Swapping side chains on a minibinder for a DUF1254 protein

The target was a DUF1254 domain-containing protein from Rhodobacterales.

Target sequence: MRLAFVPLLICLTTPALGQTPREALFPSDVACYLRYYNKEHMAKHPNQRVQEIQVGPDYDQWGDDVLALRIRVSLVNNFDNYFAVAYCDPAGAGLACAMEGDAGSFQLTTARDGAIKIDLGPDGMSFEGESGYMTIEGSKGDDRSFVMPPVPADSCP

Starting binder: MEEYSEEDVERAREAYEALREWAKENGENFGYLKFLANDFDEEEFVEQWLEKFEESGSHEEAMAHVMRLANAEYYQSEEAQ

All structures and binding outcomes here were computed, and none was measured in an experiment.

The first variant swapped Y to F at position 32, in the binder's second helix, where the tyrosine lay against the target's P149. The prediction pointed to a gain in affinity, and this became the best design so far. F32 kept the proline contact, while the binder's F30 picked up target D113 and its N71 settled against target Y36. Aromatic rings stack well on proline, and this spot probably suited a ring without a polar hydroxyl.

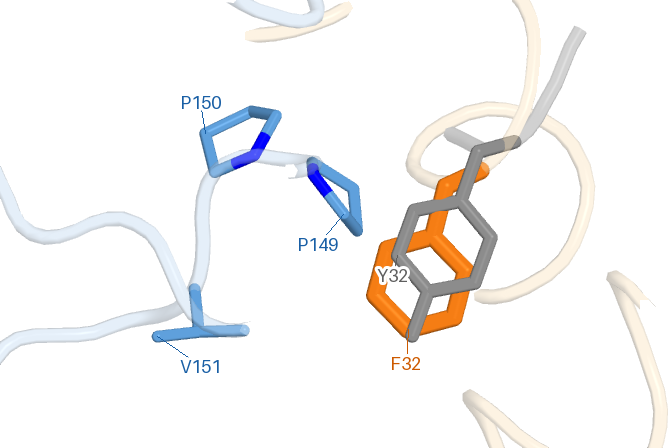
Y to F at position 32, with the old side chain in gray, the new one in orange and the target's P149, P150 and V151 in blue. Each close-up shows one of several predicted models, with close polar atoms joined by dashes; some don't hold up in repeat predictions, and the text doesn't count them.

Next came E to D at position 79, a loop residue near the binder's end that only grazed target H41. The swap was predicted to preserve binding and was not kept. The shorter acid brushed target H41 and K44, so this edge of the interface seemed to ask little of either side chain.

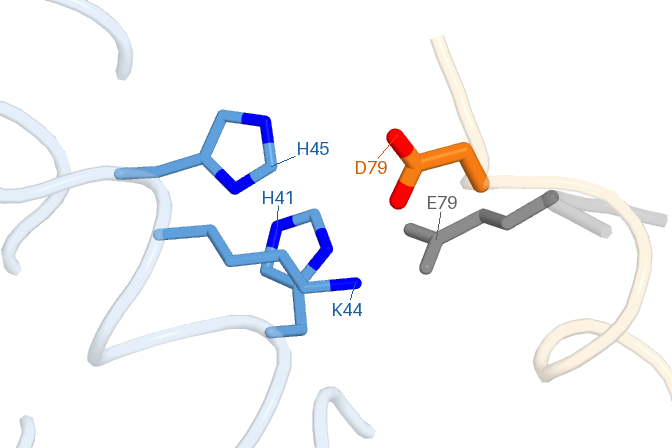
E to D at position 79, near target H41, K44 and H45.

In the fourth helix, M67 rested on the target's V151 and S155. With M to F at position 67, the binder was predicted to engage the target far less strongly than the best design so far. The variant could not be placed on the target with confidence. Methionine can bend to fit a tight space, and a broad, rigid ring may simply have had no room.

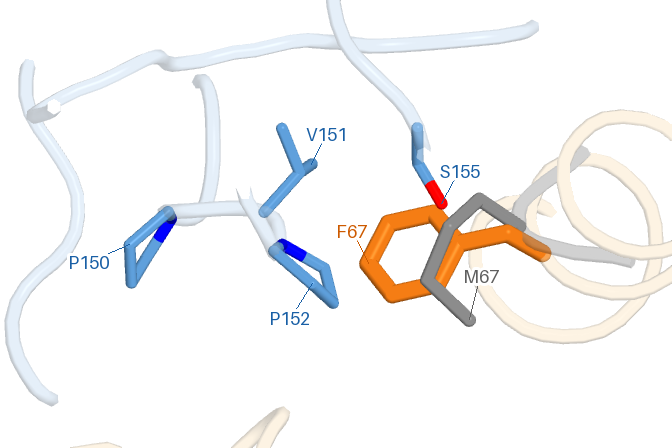
M to F at position 67, beside target P150, V151, P152 and S155.

W to Y at position 22 changed a first-helix residue that spanned target P150, V151 and P152. The modelled interaction was neither stronger nor weaker, and W22 stayed. The smaller ring reached only P152. The binder's F30 moved from target D113 to V30 and P150, and its G31 made a backbone hydrogen bond with D113. Meanwhile, binder L33 lost target P150, and binder H59 lost its hydrogen bond to target D154. The gains and losses may have cancelled.

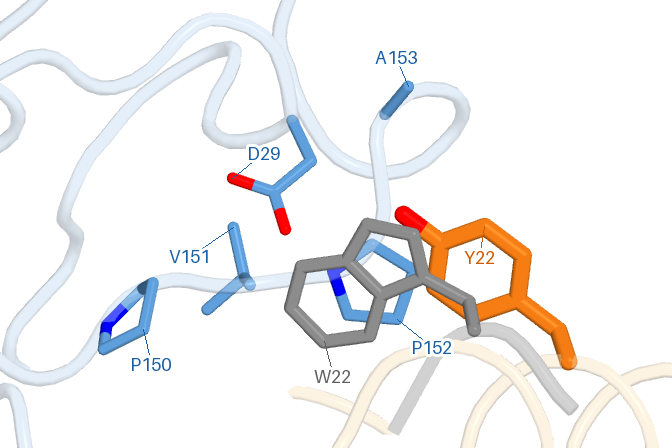
W to Y at position 22, with target P150, V151 and P152 among the residues shown.

The next variant made two swaps in the fourth helix, E to R at position 60 and Y to A at position 75. E60 had leaned on target D154, and Y75 on target R35 and P149. The predicted effect on binding was strongly negative. R60 touched target D154 and C156 and hydrogen-bonded to the backbone of A153 and C156, but A75 hardly reached R35. Losing the ring was a plausible cause, although the two swaps could not be judged separately.

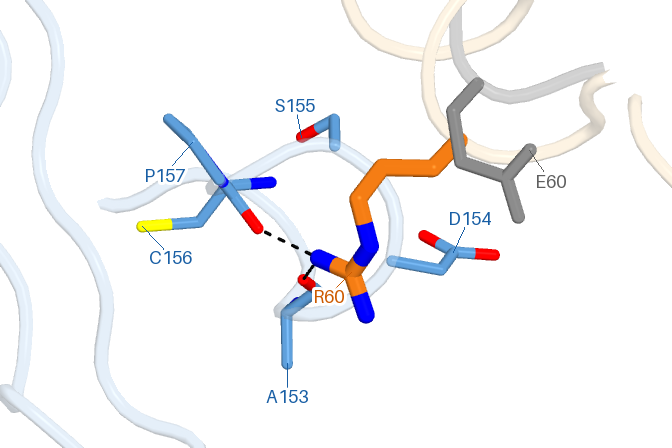
E to R at position 60, next to target A153, D154 and C156.

F to Y at position 32 was then paired with Q to E at position 76. F32 sat on target P149, while Q76, in the fourth helix, hydrogen-bonded to target N38 and E40. In the model, the pair left the binder much worse at binding. Y32 still met P149, but E76 only skimmed target N38 and H41, and binder N71 no longer rested on target Y36. Restoring tyrosine undid the earlier gain, and the glutamate may have added to the cost, since it cannot donate hydrogen bonds as glutamine does and would repel E40.

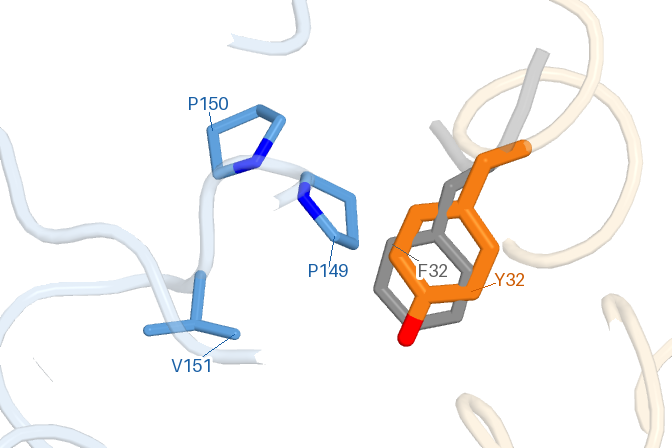
F to Y at position 32, beside target P149, P150 and V151.

F to L at position 32 replaced the ring on target P149 with a branched aliphatic group. The prediction flagged a large loss of affinity. L32 still touched P149, so the contacts alone did not explain the drop. Alongside the tyrosine result, it suggested that the position needed a flat aromatic face as well as a nonpolar side chain.

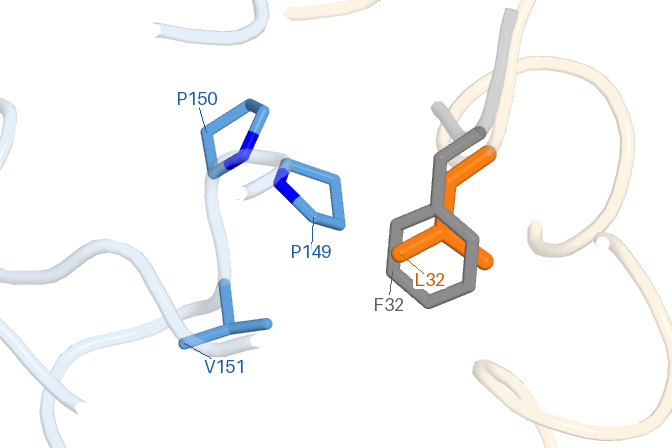
F to L at position 32, beside target P149, P150 and V151.

Y to V at position 75 came next, on its own, replacing the ring that lay across target R35 and P149. The swap was predicted to loosen binding greatly, and no reliable bound arrangement emerged. Valine is probably too short to bridge those residues, and its branching close to the backbone is also a poor fit for a helix.

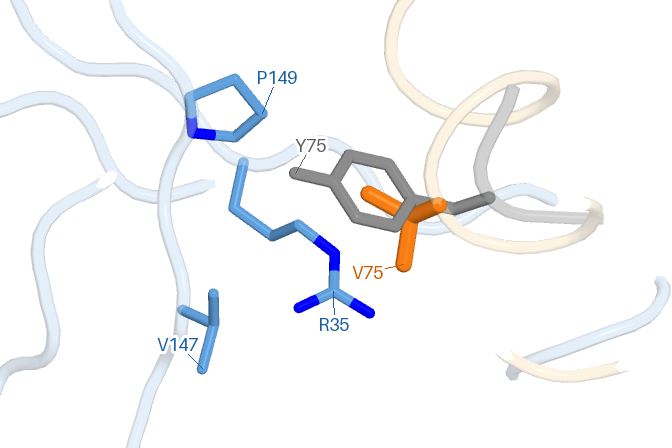
Y to V at position 75, near target R35, V147 and P149.

In the first helix, L19 touched target P152. The variant with L to F at position 19 was expected to hold the target much less strongly than the best design so far. F19 kept P152, but binder F30 shifted from target D113 to P150, binder G31 gained a backbone hydrogen bond to D113, and binder N71 stopped resting on target Y36. The extra bulk may have nudged the binder out of position, though similar shifts at F30 and G31 had been tolerated with Y22.

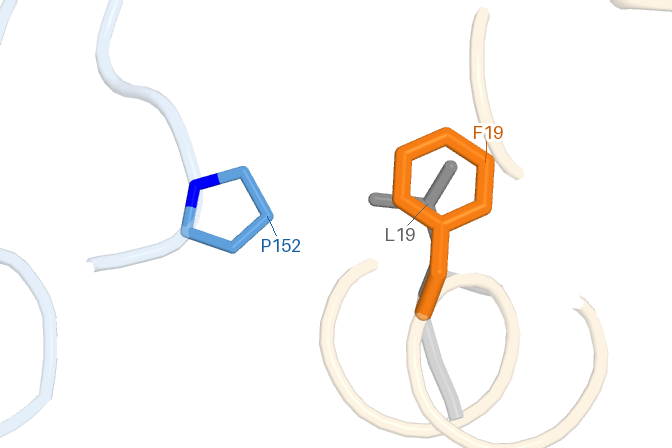
L to F at position 19, next to target P152.

Another pair followed, N to Q at position 26 in the first helix and L to A at position 50 in the third. Neither old residue had a lasting contact with the target. Together the swaps made the predicted interaction stronger, and this variant, which also carried F32, became the best design so far. Neither new residue made a lasting contact either, leaving the gain unexplained by the interface. Glutamine and alanine both favor helices, so an effect on the binder's own fold was possible, but neither swap could be credited alone.

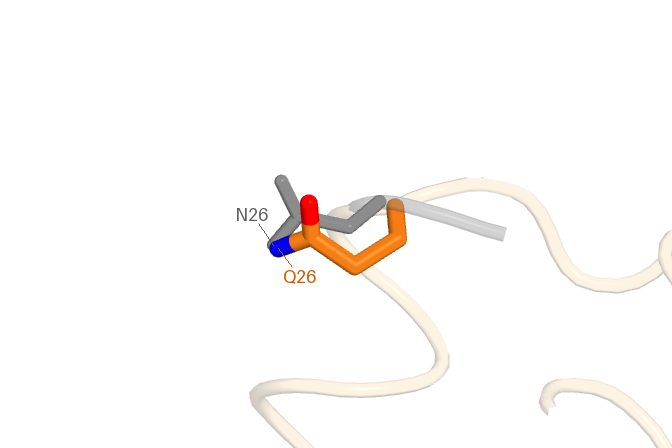
N to Q at position 26, with no target residue close enough to show.

Two loop residues changed next, F to S at position 30 and E to L at position 78. F30 lay against target D113, and E78 had no regular partner on the target. The computed effect on binding was neutral, and the pair was dropped. S30 stayed against D113 and hydrogen-bonded to its backbone, while L78 found no partner. A small polar group appeared able to stand in for the ring at this acidic loop.

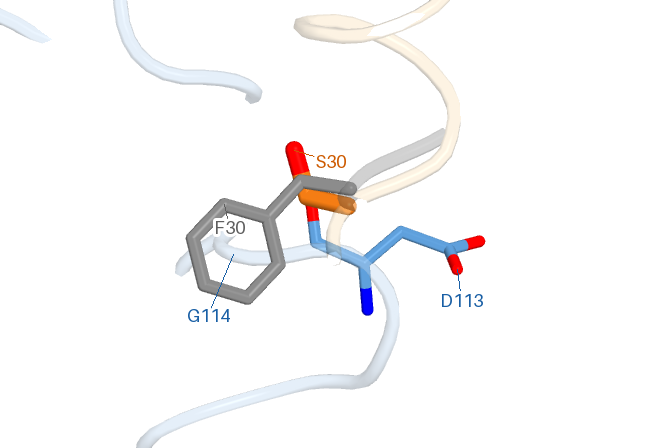
F to S at position 30, beside target D113 and G114.

E to S at position 54, in the third helix, was combined with E to S at position 60. Of the old residues, only E60 had a steady contact, with target D154. In the model the binder was no better or worse at binding, so neither swap was kept. S60 hydrogen-bonded to the backbone of D154 and S54 remained uninvolved. Binder N71 also gained contact with target L34, and binder E79 a hydrogen bond to target H41. Removing an acid beside D154 might seem helpful, but it brought no visible benefit in this pairing.

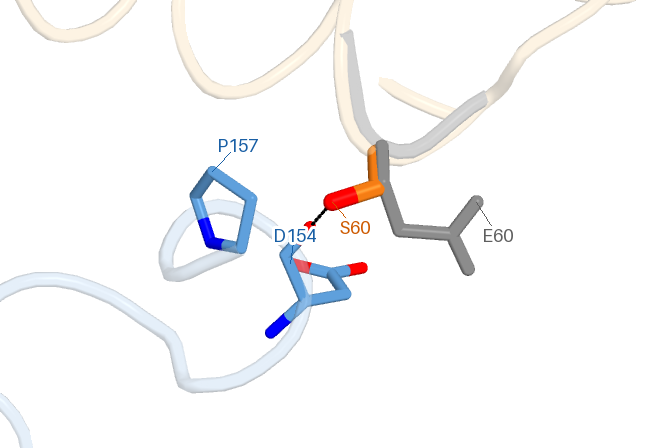
E to S at position 60, near target D154 and P157.

G to Q at position 31 came together with Y to K at position 75. G31, in the second helix, grazed target D113, and Y75 covered target R35 and P149. The prediction signalled a steep fall in affinity, with no trustworthy placement of the binder. Lysine removed the ring and would have put a positive charge beside R35, in keeping with the other losses at this position. Glutamine might also have crowded the space that glycine left open.

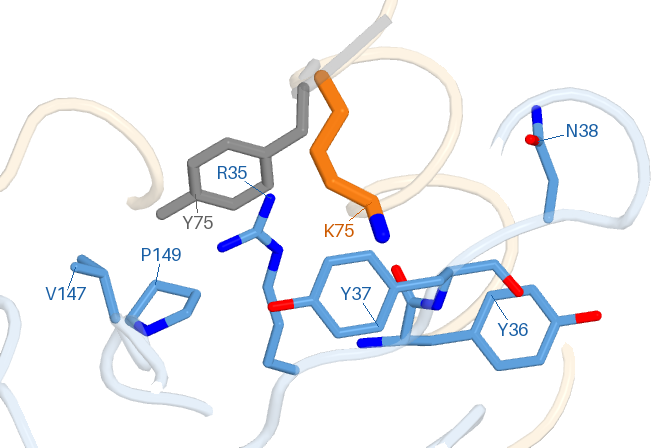
Y to K at position 75, overlaid on the earlier design's pose, near target R35, Y36 and P149.

N to Q at position 71 lengthened a fourth-helix side chain that hydrogen-bonded to the backbone of target L34 and Y36 and rested against R35 and Y36. Binding was predicted to hold steady, and N71 remained. Q71 kept those hydrogen bonds but leaned on L34 instead, and binder A72 lost touch with target Y36. The amide shared by both residues was probably what this target strand needed.

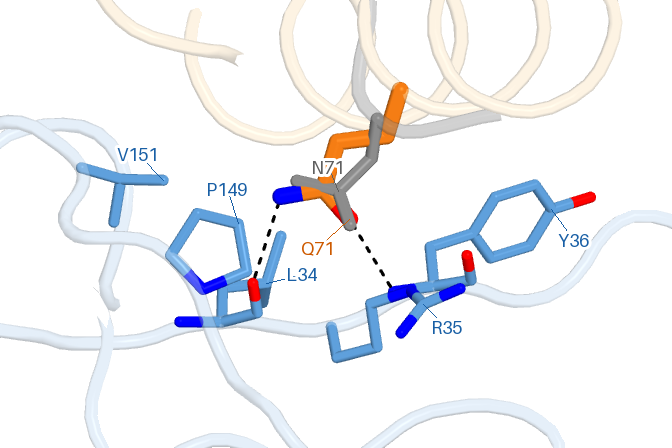
N to Q at position 71, alongside target L34, R35 and Y36.

K to G at position 34 in the second helix was tried with E to S at position 60. The binder's K34 had no persistent target contact, while E60 sat against target D154. This variant was predicted to engage the target about as strongly as the best design so far, and it was set aside. G34 stayed out of the interface, and S60 again bonded to the D154 backbone. Binder E28 replaced F30 against target D113, bringing like charges together, and binder E79 hydrogen-bonded to target H41. Position 60 again seemed not to need its glutamate.

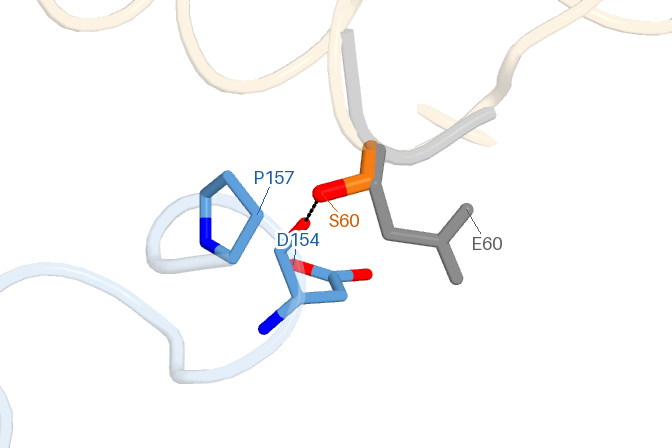
E to S at position 60 in this pairing, with target D154 and P157.

The next variant carried L to E at position 33 and A to P at position 72. L33, in the second helix, touched target P150, and A72, in the fourth, nestled against target Y36 and N38. The computed interaction became far weaker, and the complex could not be modelled with confidence. Either swap could have been responsible, since glutamate put a charge into a nonpolar contact and proline tends to break helices.

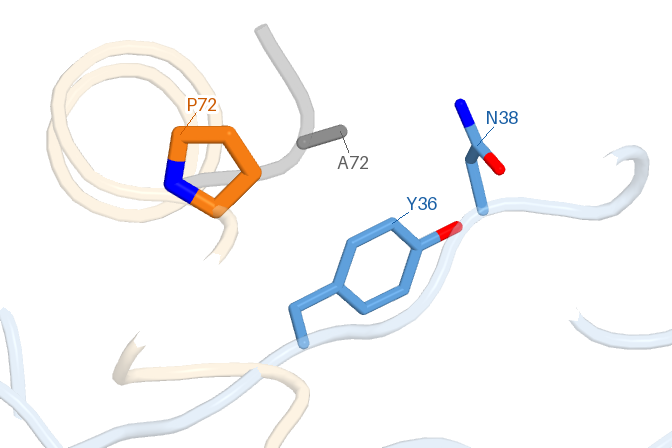
A to P at position 72, overlaid on the earlier design's pose, beside target Y36 and N38.

V to A at position 66 was paired with A to S at position 72, both in the fourth helix. V66 had no stable target contact, whereas A72 met target Y36 and N38. The predicted effect was neutral, and the swaps were not carried forward. A66 made no contact, S72 only brushed its old partners, and binder M67 lost target P152 and S155. Serine was probably tolerated because it is nearly as small as alanine.

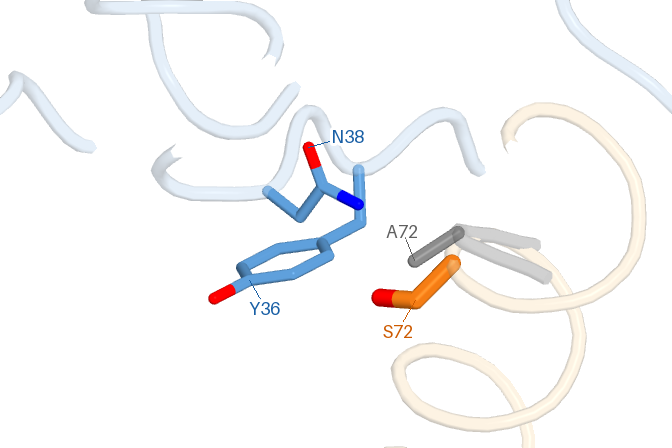
A to S at position 72, beside target Y36 and N38.

M to P at position 63 changed a fourth-helix residue that lay against target D154 and S155. The model left the binder worse at binding, and the swap was rejected. P63 kept only D154, and binder H59 lost its contact with that residue, hydrogen bond included. Proline cannot donate the backbone hydrogen bond that would normally tie position 63 to position 59, so it likely distorted this turn of the helix.

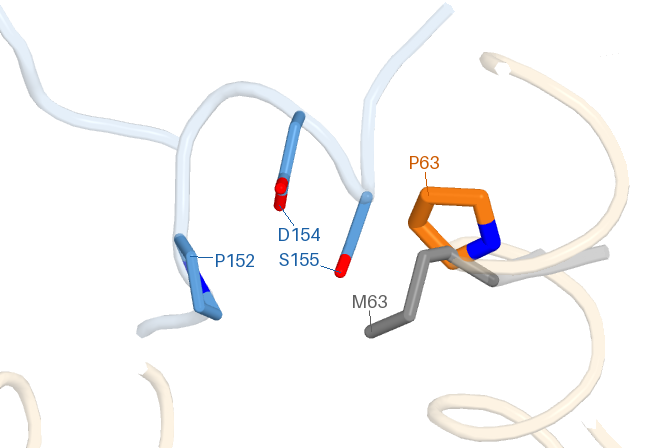
M to P at position 63, near target P152, D154 and S155.

The best design overall carried Y to F at position 32, N to Q at position 26 and L to A at position 50. It was predicted to bind far better than the starting binder, with a confidently modelled interface.

Final binder: MEEYSEEDVERAREAYEALREWAKEQGENFGFLKFLANDFDEEEFVEQWAEKFEESGSHEEAMAHVMRLANAEYYQSEEAQ

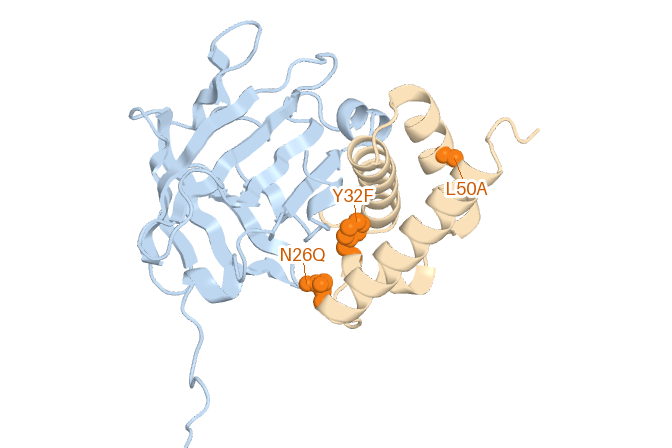
The final complex, with the target in pale blue, the binder in pale orange and the side chains that differ from the start as orange spheres.

The predictions favored a binder that covered the target's proline-rich stretch, P149 to P152, with nonpolar side chains of the right shape. That meant phenylalanine at binder position 32, leucine at 19, flexible methionine at 67 and tryptophan or tyrosine at 22, with L33 against target P150. Tyrosine at 75 bridged this stretch and target R35.

Along the rest of the fourth helix, the predictions favored an amide at 71 for the backbone of target L34 and Y36, a small residue at 72, and M63 with H59 against target D154. Q76 hydrogen-bonded to target E40 and was best left as it was. Binder R68 formed a salt bridge with target E52 and A64 touched target P157, though neither was tested. Positions 30, 60 and 79 were more forgiving, and Q26 with A50 helped as a pair from outside the interface.

The predictions argued against phenylalanine at 19 or 67, against leucine or tyrosine at 32, against removing the ring at 75, and against proline within the fourth helix. Charges at 33 and 76 also looked risky, although each was only tried alongside another swap.